# Tuning a minibinder against Nodulation protein S

An arginine sits beside a proline on a helix of Nodulation protein S from Sinorhizobium fredii, offering a partner both a positive charge and a long stem to lean against. Nearby runs a strand rich in hydrophobic residues. This is the site for our 67-residue minibinder. All structures and binding outcomes here are computed predictions, not laboratory measurements.

Target sequence: MCKSLCRSVHGVSEANLTQVNNYHLLHRELAAEDPWRLDANAFEQERHSQMLRLSLSQGPITNALEVGCAAGAFTEKLAPYCKRLTVIDVVPRAIARTRQRMKESSHINWIVADVRQFSTQQLFDLIVVAEVLYYLEDVAAIRTAVHNLVSMLAPSGHMVFGSAIDANCRRWGHVAGAETVIAMLNETLIEVERLYCRGASVNEDCLLSRFQKSTT

Starting binder: GPERAWVEYSDEELEIMEEAFARAEANPVHSEEIEDELDEAVLEWIRAAGTAEELREALEDVLDRYA

The binder's opening loop lies along the target strand, with W6 against target I111, A113 and F118. Its first helix covers the target helix from P92 to Q100, and its second brings acidic side chains to the arginine, R93. Each round applies script-chosen substitutions to the parent, the best design so far.

## Round 1: H30L+E57R

H30L+E57R is predicted to be probably unfavorable, so the parent stays. Neither binder position, one in a loop and one in the third helix, has a lasting target contact before or after. Binder D39 stops resting against target R93, but the substituted residues offer no direct explanation.

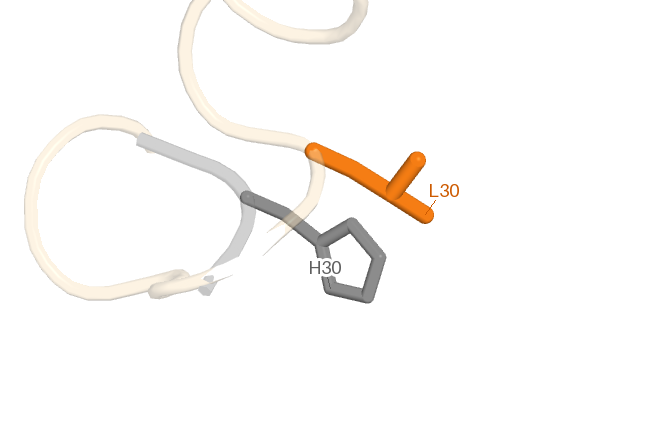
H30L, with the old side chain gray and the new one orange; target residues, blue in close-ups, are too distant to appear. These views use one predicted model apiece and draw its polar contacts as dashes; only those that persist from model to model count as bonds in the text.

## Round 2: E8S+E32L+D36Q

With E8S+E32L+D36Q, the binder is predicted to bind more weakly. In the loop, S8 hydrogen-bonds to target N109. In the second helix, L32 trades target R28 for A31, while Q36 exchanges salt bridges to R28 and R93 for hydrogen bonds to H24 and H27. Removing negative charge near arginines may hurt, though no substitution is tested alone.

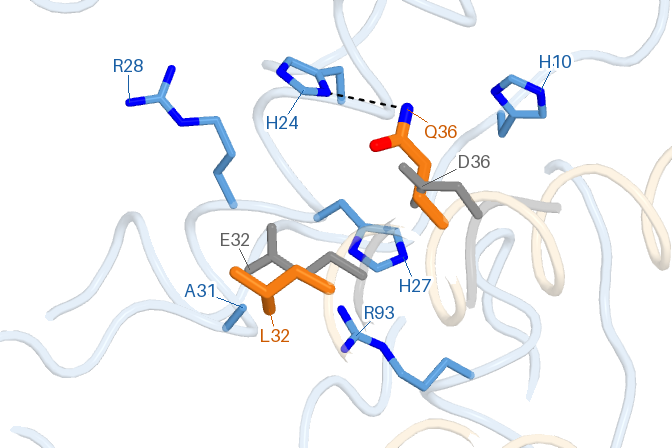
D36Q and E32L, with target H24, H27, R28, A31 and R93.

## Round 3: A5P+A22G+E35F

A5P+A22G+E35F is predicted to be severely damaging, and the binder can no longer be placed reliably. In the parent, A5 touches target Q117, A22 has no stable partner, and E35 pairs with target R93 and R97. Proline restricts a loop, glycine loosens a helix and phenylalanine removes a charge; any could contribute.

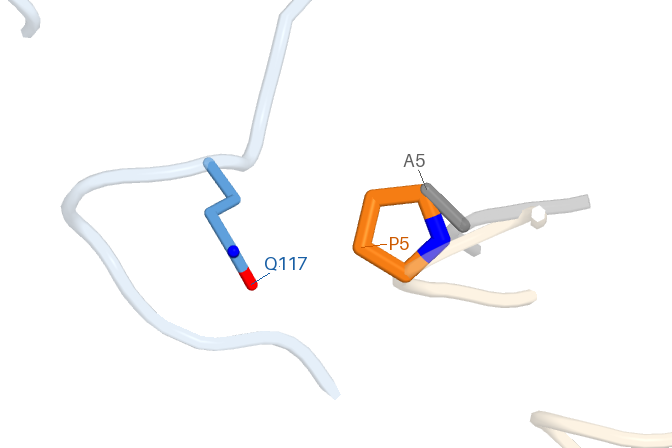
A5P beside target Q117.

## Round 4: A5S+F21G

A5S+F21G is predicted to diminish binding sharply, leaving no trustworthy arrangement of the complex. Serine adds a hydroxyl near target Q117. Glycine removes the first-helix ring that covers target P92, R93 and A96, which seems the likelier cause.

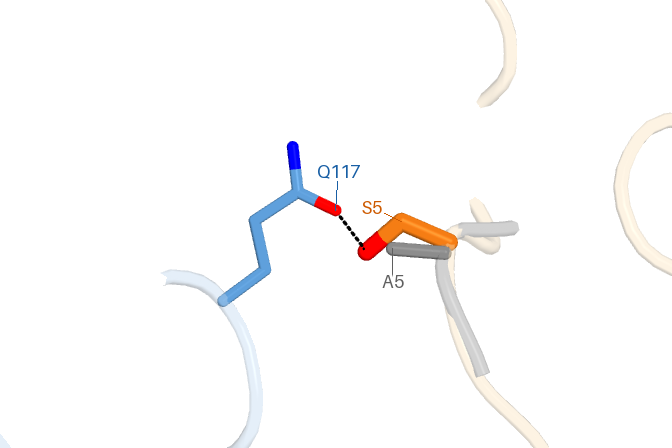
A5S beside target Q117.

## Round 5: E35F+A49N

E35F+A49N is computed to be unfavorable. Binder F35 still touches target R93 but cannot form glutamate's salt bridges, and loop position 49 stays out of the interface. Binder F21 also loses target P92, so the added bulk may disturb neighboring contacts.

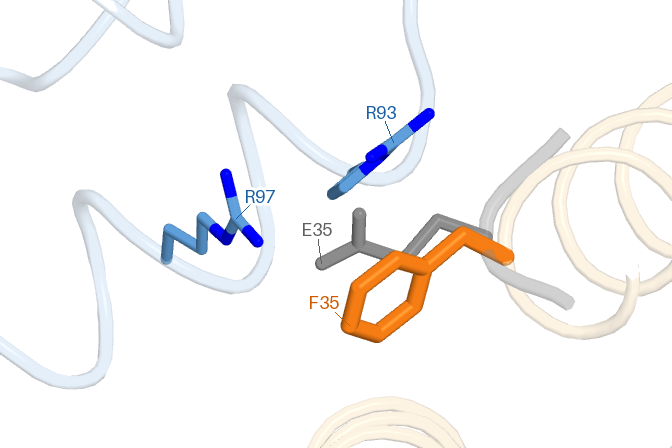
E35F with target R93 and R97.

## Round 6: E15Y+D36W

The E15Y+D36W variant is predicted to bind more weakly. First-helix position 15 only grazes target R99 either way. Binder W36 lies against target Y23, giving up the salt bridges to R28 and R93. The first helix also loses contacts, including the bridge from D11 to target R99, which may contribute.

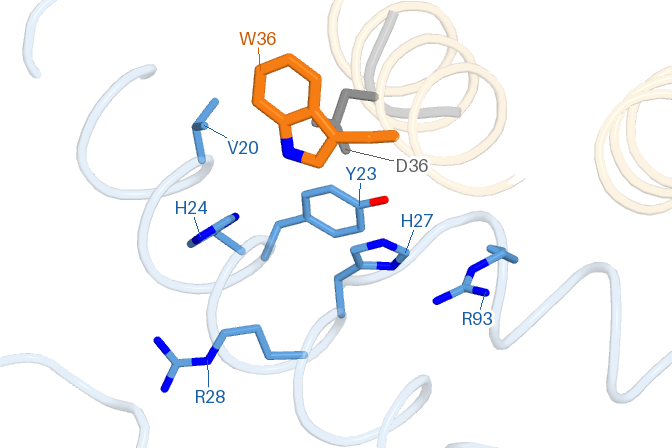
D36W among target Y23, H24, H27, R28 and R93.

## Round 7: A22G+E35A

A22G+E35A is predicted to be tolerated, with no clear gain, so the starting design remains the parent. Binder G22, like alanine, makes no persistent contact. A35 still touches target R93 without bridging to it or R97. Those bridges look dispensable, suggesting that any trouble with F35 comes from its size.

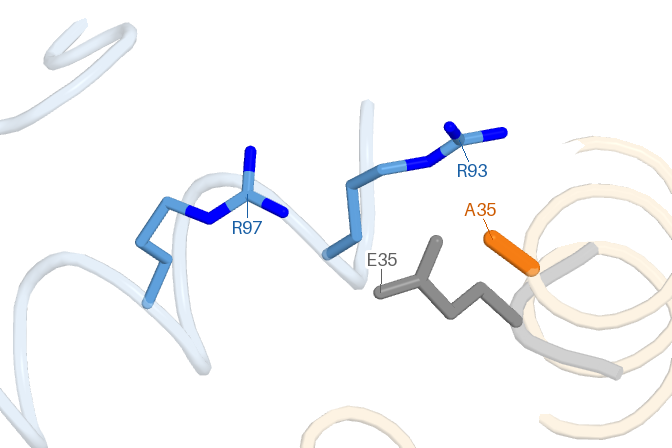
E35A with target R93 and R97.

## Round 8: E32S+D39E

E32S+D39E is computed to be highly unfavorable, and the binder's position becomes uncertain. In the parent, E32 touches target R28, while D39 nestles against P92 and bonds to both the backbone and side chain of R93. Glutamate keeps the charge but adds a methylene, perhaps too much length for that fit. E32S may share the blame.

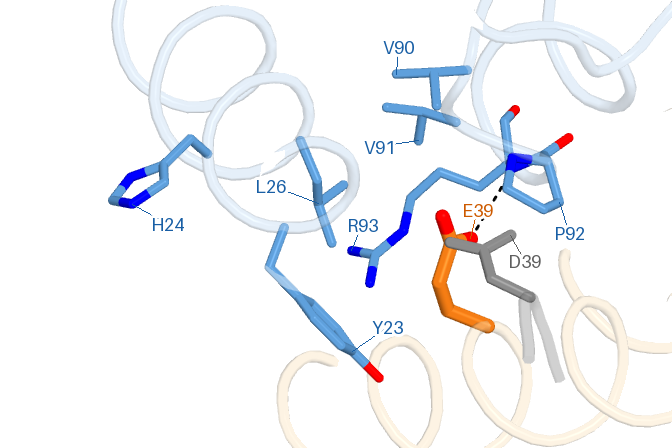
D39E with target Y23, V90, V91, P92 and R93.

## Round 9: F21V+E25T+D36W

F21V+E25T+D36W is predicted to weaken binding greatly, with no dependable complex to inspect. Binder E25 only brushes target R97 in the parent, but the other substitutions remove the ring over P92 and an acidic partner of R93. Valine and threonine also branch close to the backbone, which could strain the first helix.

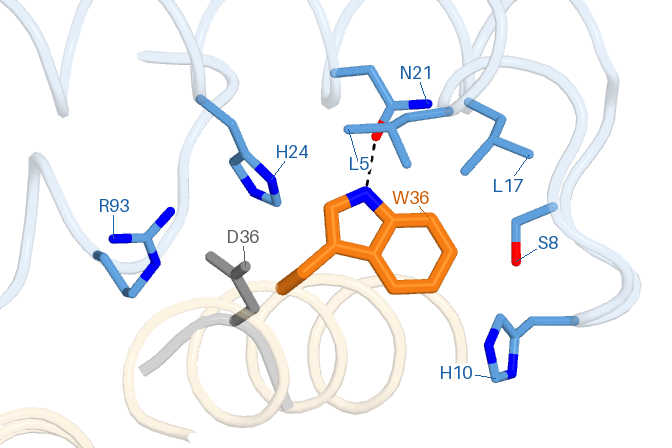
D36W with target L5, S8, H10, H24 and R93.

## Round 10: E8N+Y9F

E8N+Y9F is predicted to boost binding greatly, and this design becomes the parent. Binder N8 settles against target I111, which E8 only skimmed. F9 keeps tyrosine's contact with target V112, reaches I95 and forms a backbone-to-backbone hydrogen bond with W110.

Dropping the hydroxyl plausibly suits this hydrophobic patch and lets the loop pair with the strand's edge, although N8 may help too.

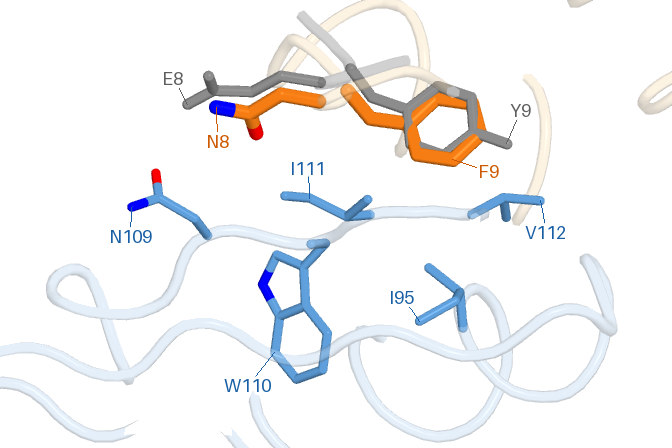
Y9F and E8N with target I95, N109, W110, I111 and V112.

## Round 11: V7F+D39I

V7F+D39I is predicted to be very damaging, and no convincing placement emerges. In the parent's loop, V7 shares a backbone hydrogen bond with target V112, which a bulky ring might disrupt. Isoleucine at binder position 39 cannot reproduce aspartate's polar bonds to target R93.

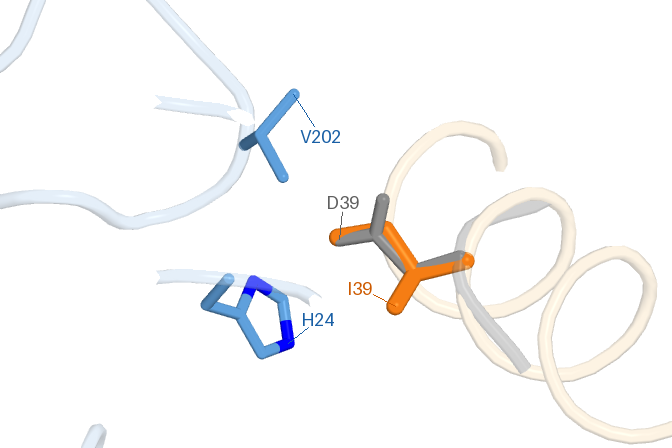
D39I, with the old binder laid onto the new pose, near target H24 and V202.

## Round 12: N8E+D36E

N8E+D36E is computed to be slightly favorable, and both substitutions carry forward. The binder's restored E8 touches target N109 as well as I111, so asparagine appears unnecessary for the earlier gain. E36 gives up the bridge to target R93 and leans on Y23. These contacts do not settle which change helps.

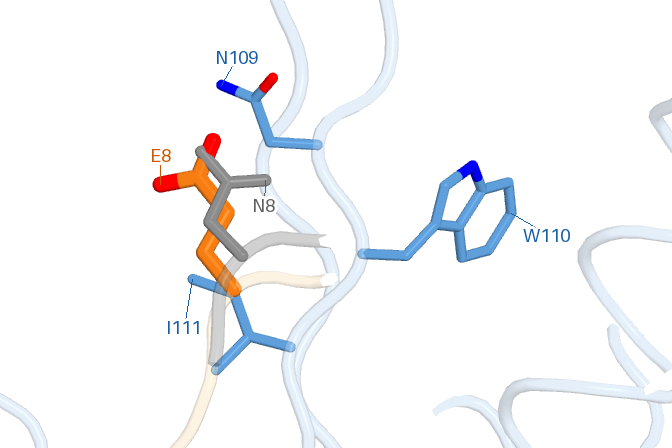
N8E with target N109, W110 and I111.

## Round 13: F9L+E35A+E36D

The F9L+E35A+E36D design is predicted to bind slightly more tightly and takes over as parent. Binder L9 loses the ring's contacts with target I95, I111 and V112 but keeps the backbone bond to W110. A35 sheds its salt bridges while D36 regains one with target R93. At position 9, backbone pairing may matter more than an aromatic ring.

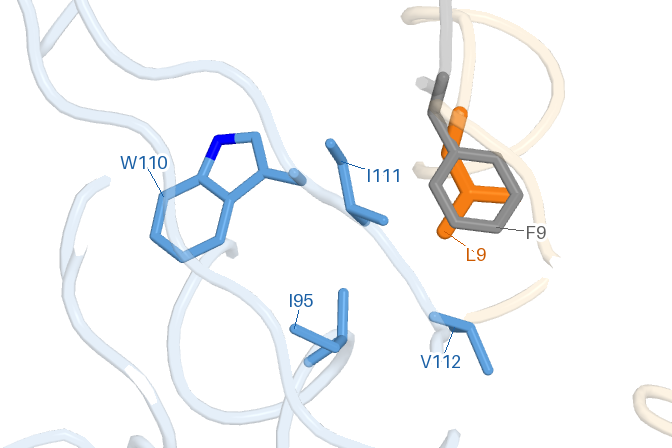
F9L with target I95, W110, I111 and V112.

## Round 14: E3P+V7I+L9A

E3P+V7I+L9A leaves predicted binding about the same and is not kept. Binder position 3 still has no regular partner, I7 adds side-chain contact with target V112, and M17 loses target P92 and A96. Both I7 and A9 retain their backbone bonds to the strand, which may explain the tolerance.

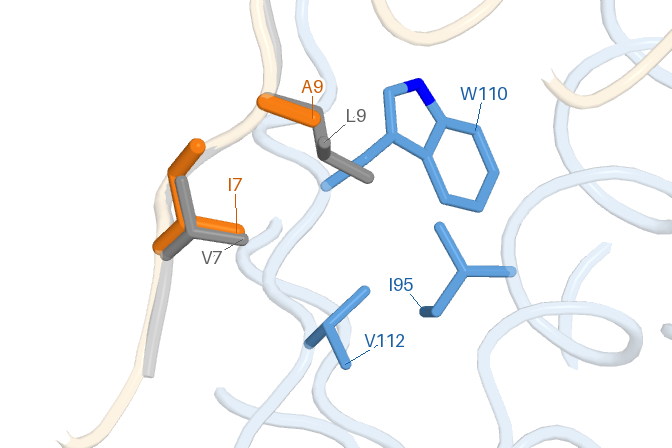
V7I and L9A with target I95, W110 and V112.

## Round 15: D36F+E40N

D36F+E40N is computed to be roughly neutral, so the parent stands. Binder F36 swaps the bridge to target R93 for contact with L5, Y23 and H24, while position 40 stays at the fringe. The new packing may offset the lost charge pairing, which includes binder D39's own bridge to R93.

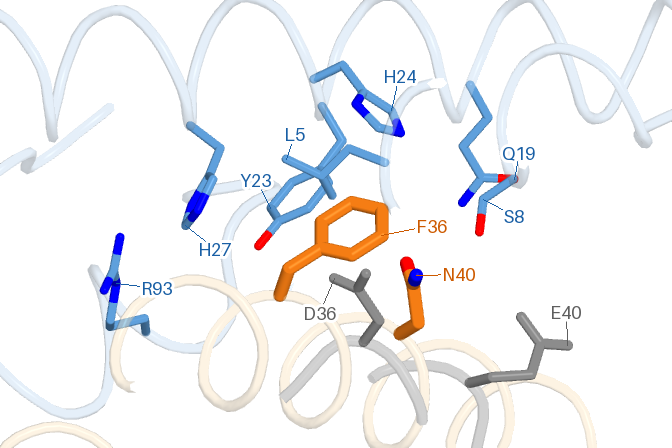
D36F and E40N with target L5, Q19, Y23, H24 and R93.

## Round 16: W6I+E18Y

W6I+E18Y is predicted to diminish binding drastically and is discarded. Binder I6 keeps target I111 and reaches T120 but loses A113 and F118. In the first helix, Y18 retains only target Q100, losing A96 and the salt bridge to R99. The binder shifts, and V7's backbone bond to target V112 breaks. Either original residue, or both, may be an anchor.

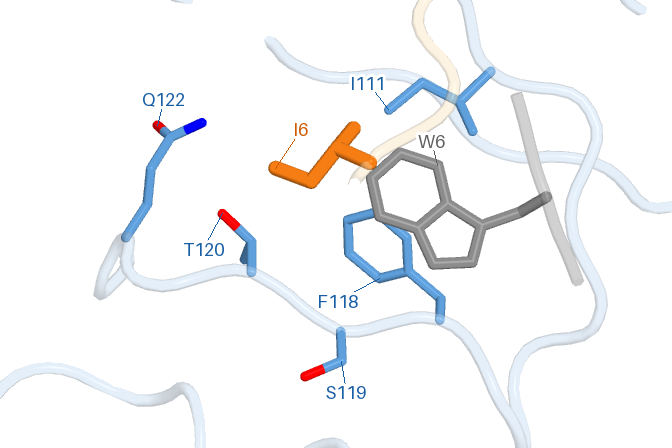
W6I, with the old binder laid onto the new pose, near target I111, F118 and T120.

## What this target wants

The best design comes from round 13: GPERAWVELSDEELEIMEEAFARAEANPVHSEEIADELDEAVLEWIRAAGTAEELREALEDVLDRYA

It is predicted to bind far more tightly than the start, with a confidently modelled interface, yet its net change is just Y9L+E35A.

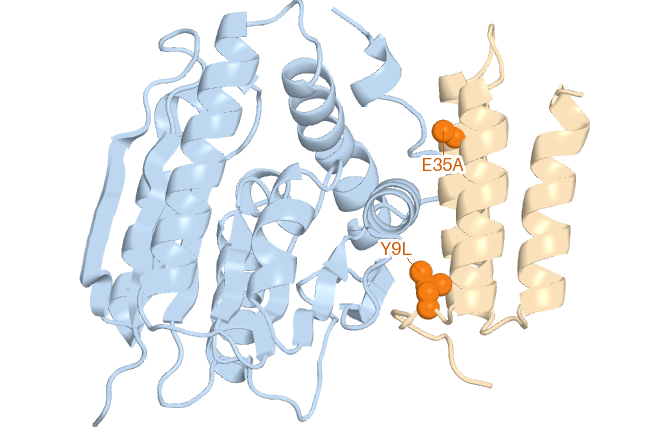
The final complex, with the target pale blue, the binder pale orange and side chains that differ from the start as orange spheres.

Along the target strand, the predictions favor backbone pairing from binder positions 7 and 9 to V112 and W110. Position 9 suits a nonpolar side chain, with phenylalanine, leucine and alanine all accommodated, while the large ring of binder W6 covers target I111, A113 and F118.

On the target helix, they favor hydrophobic cover for P92 from binder M17, F21, V42 and L43, acidic D11 and E18 facing target R99, and a short aspartate at position 39 reaching the backbone of R93. Binder position 35 can be small, and position 36 accepts more than aspartate.

The changes to avoid, each seen only alongside others, are shrinking binder W6 or F21, replacing D39, and putting an aromatic ring at position 18 or 35.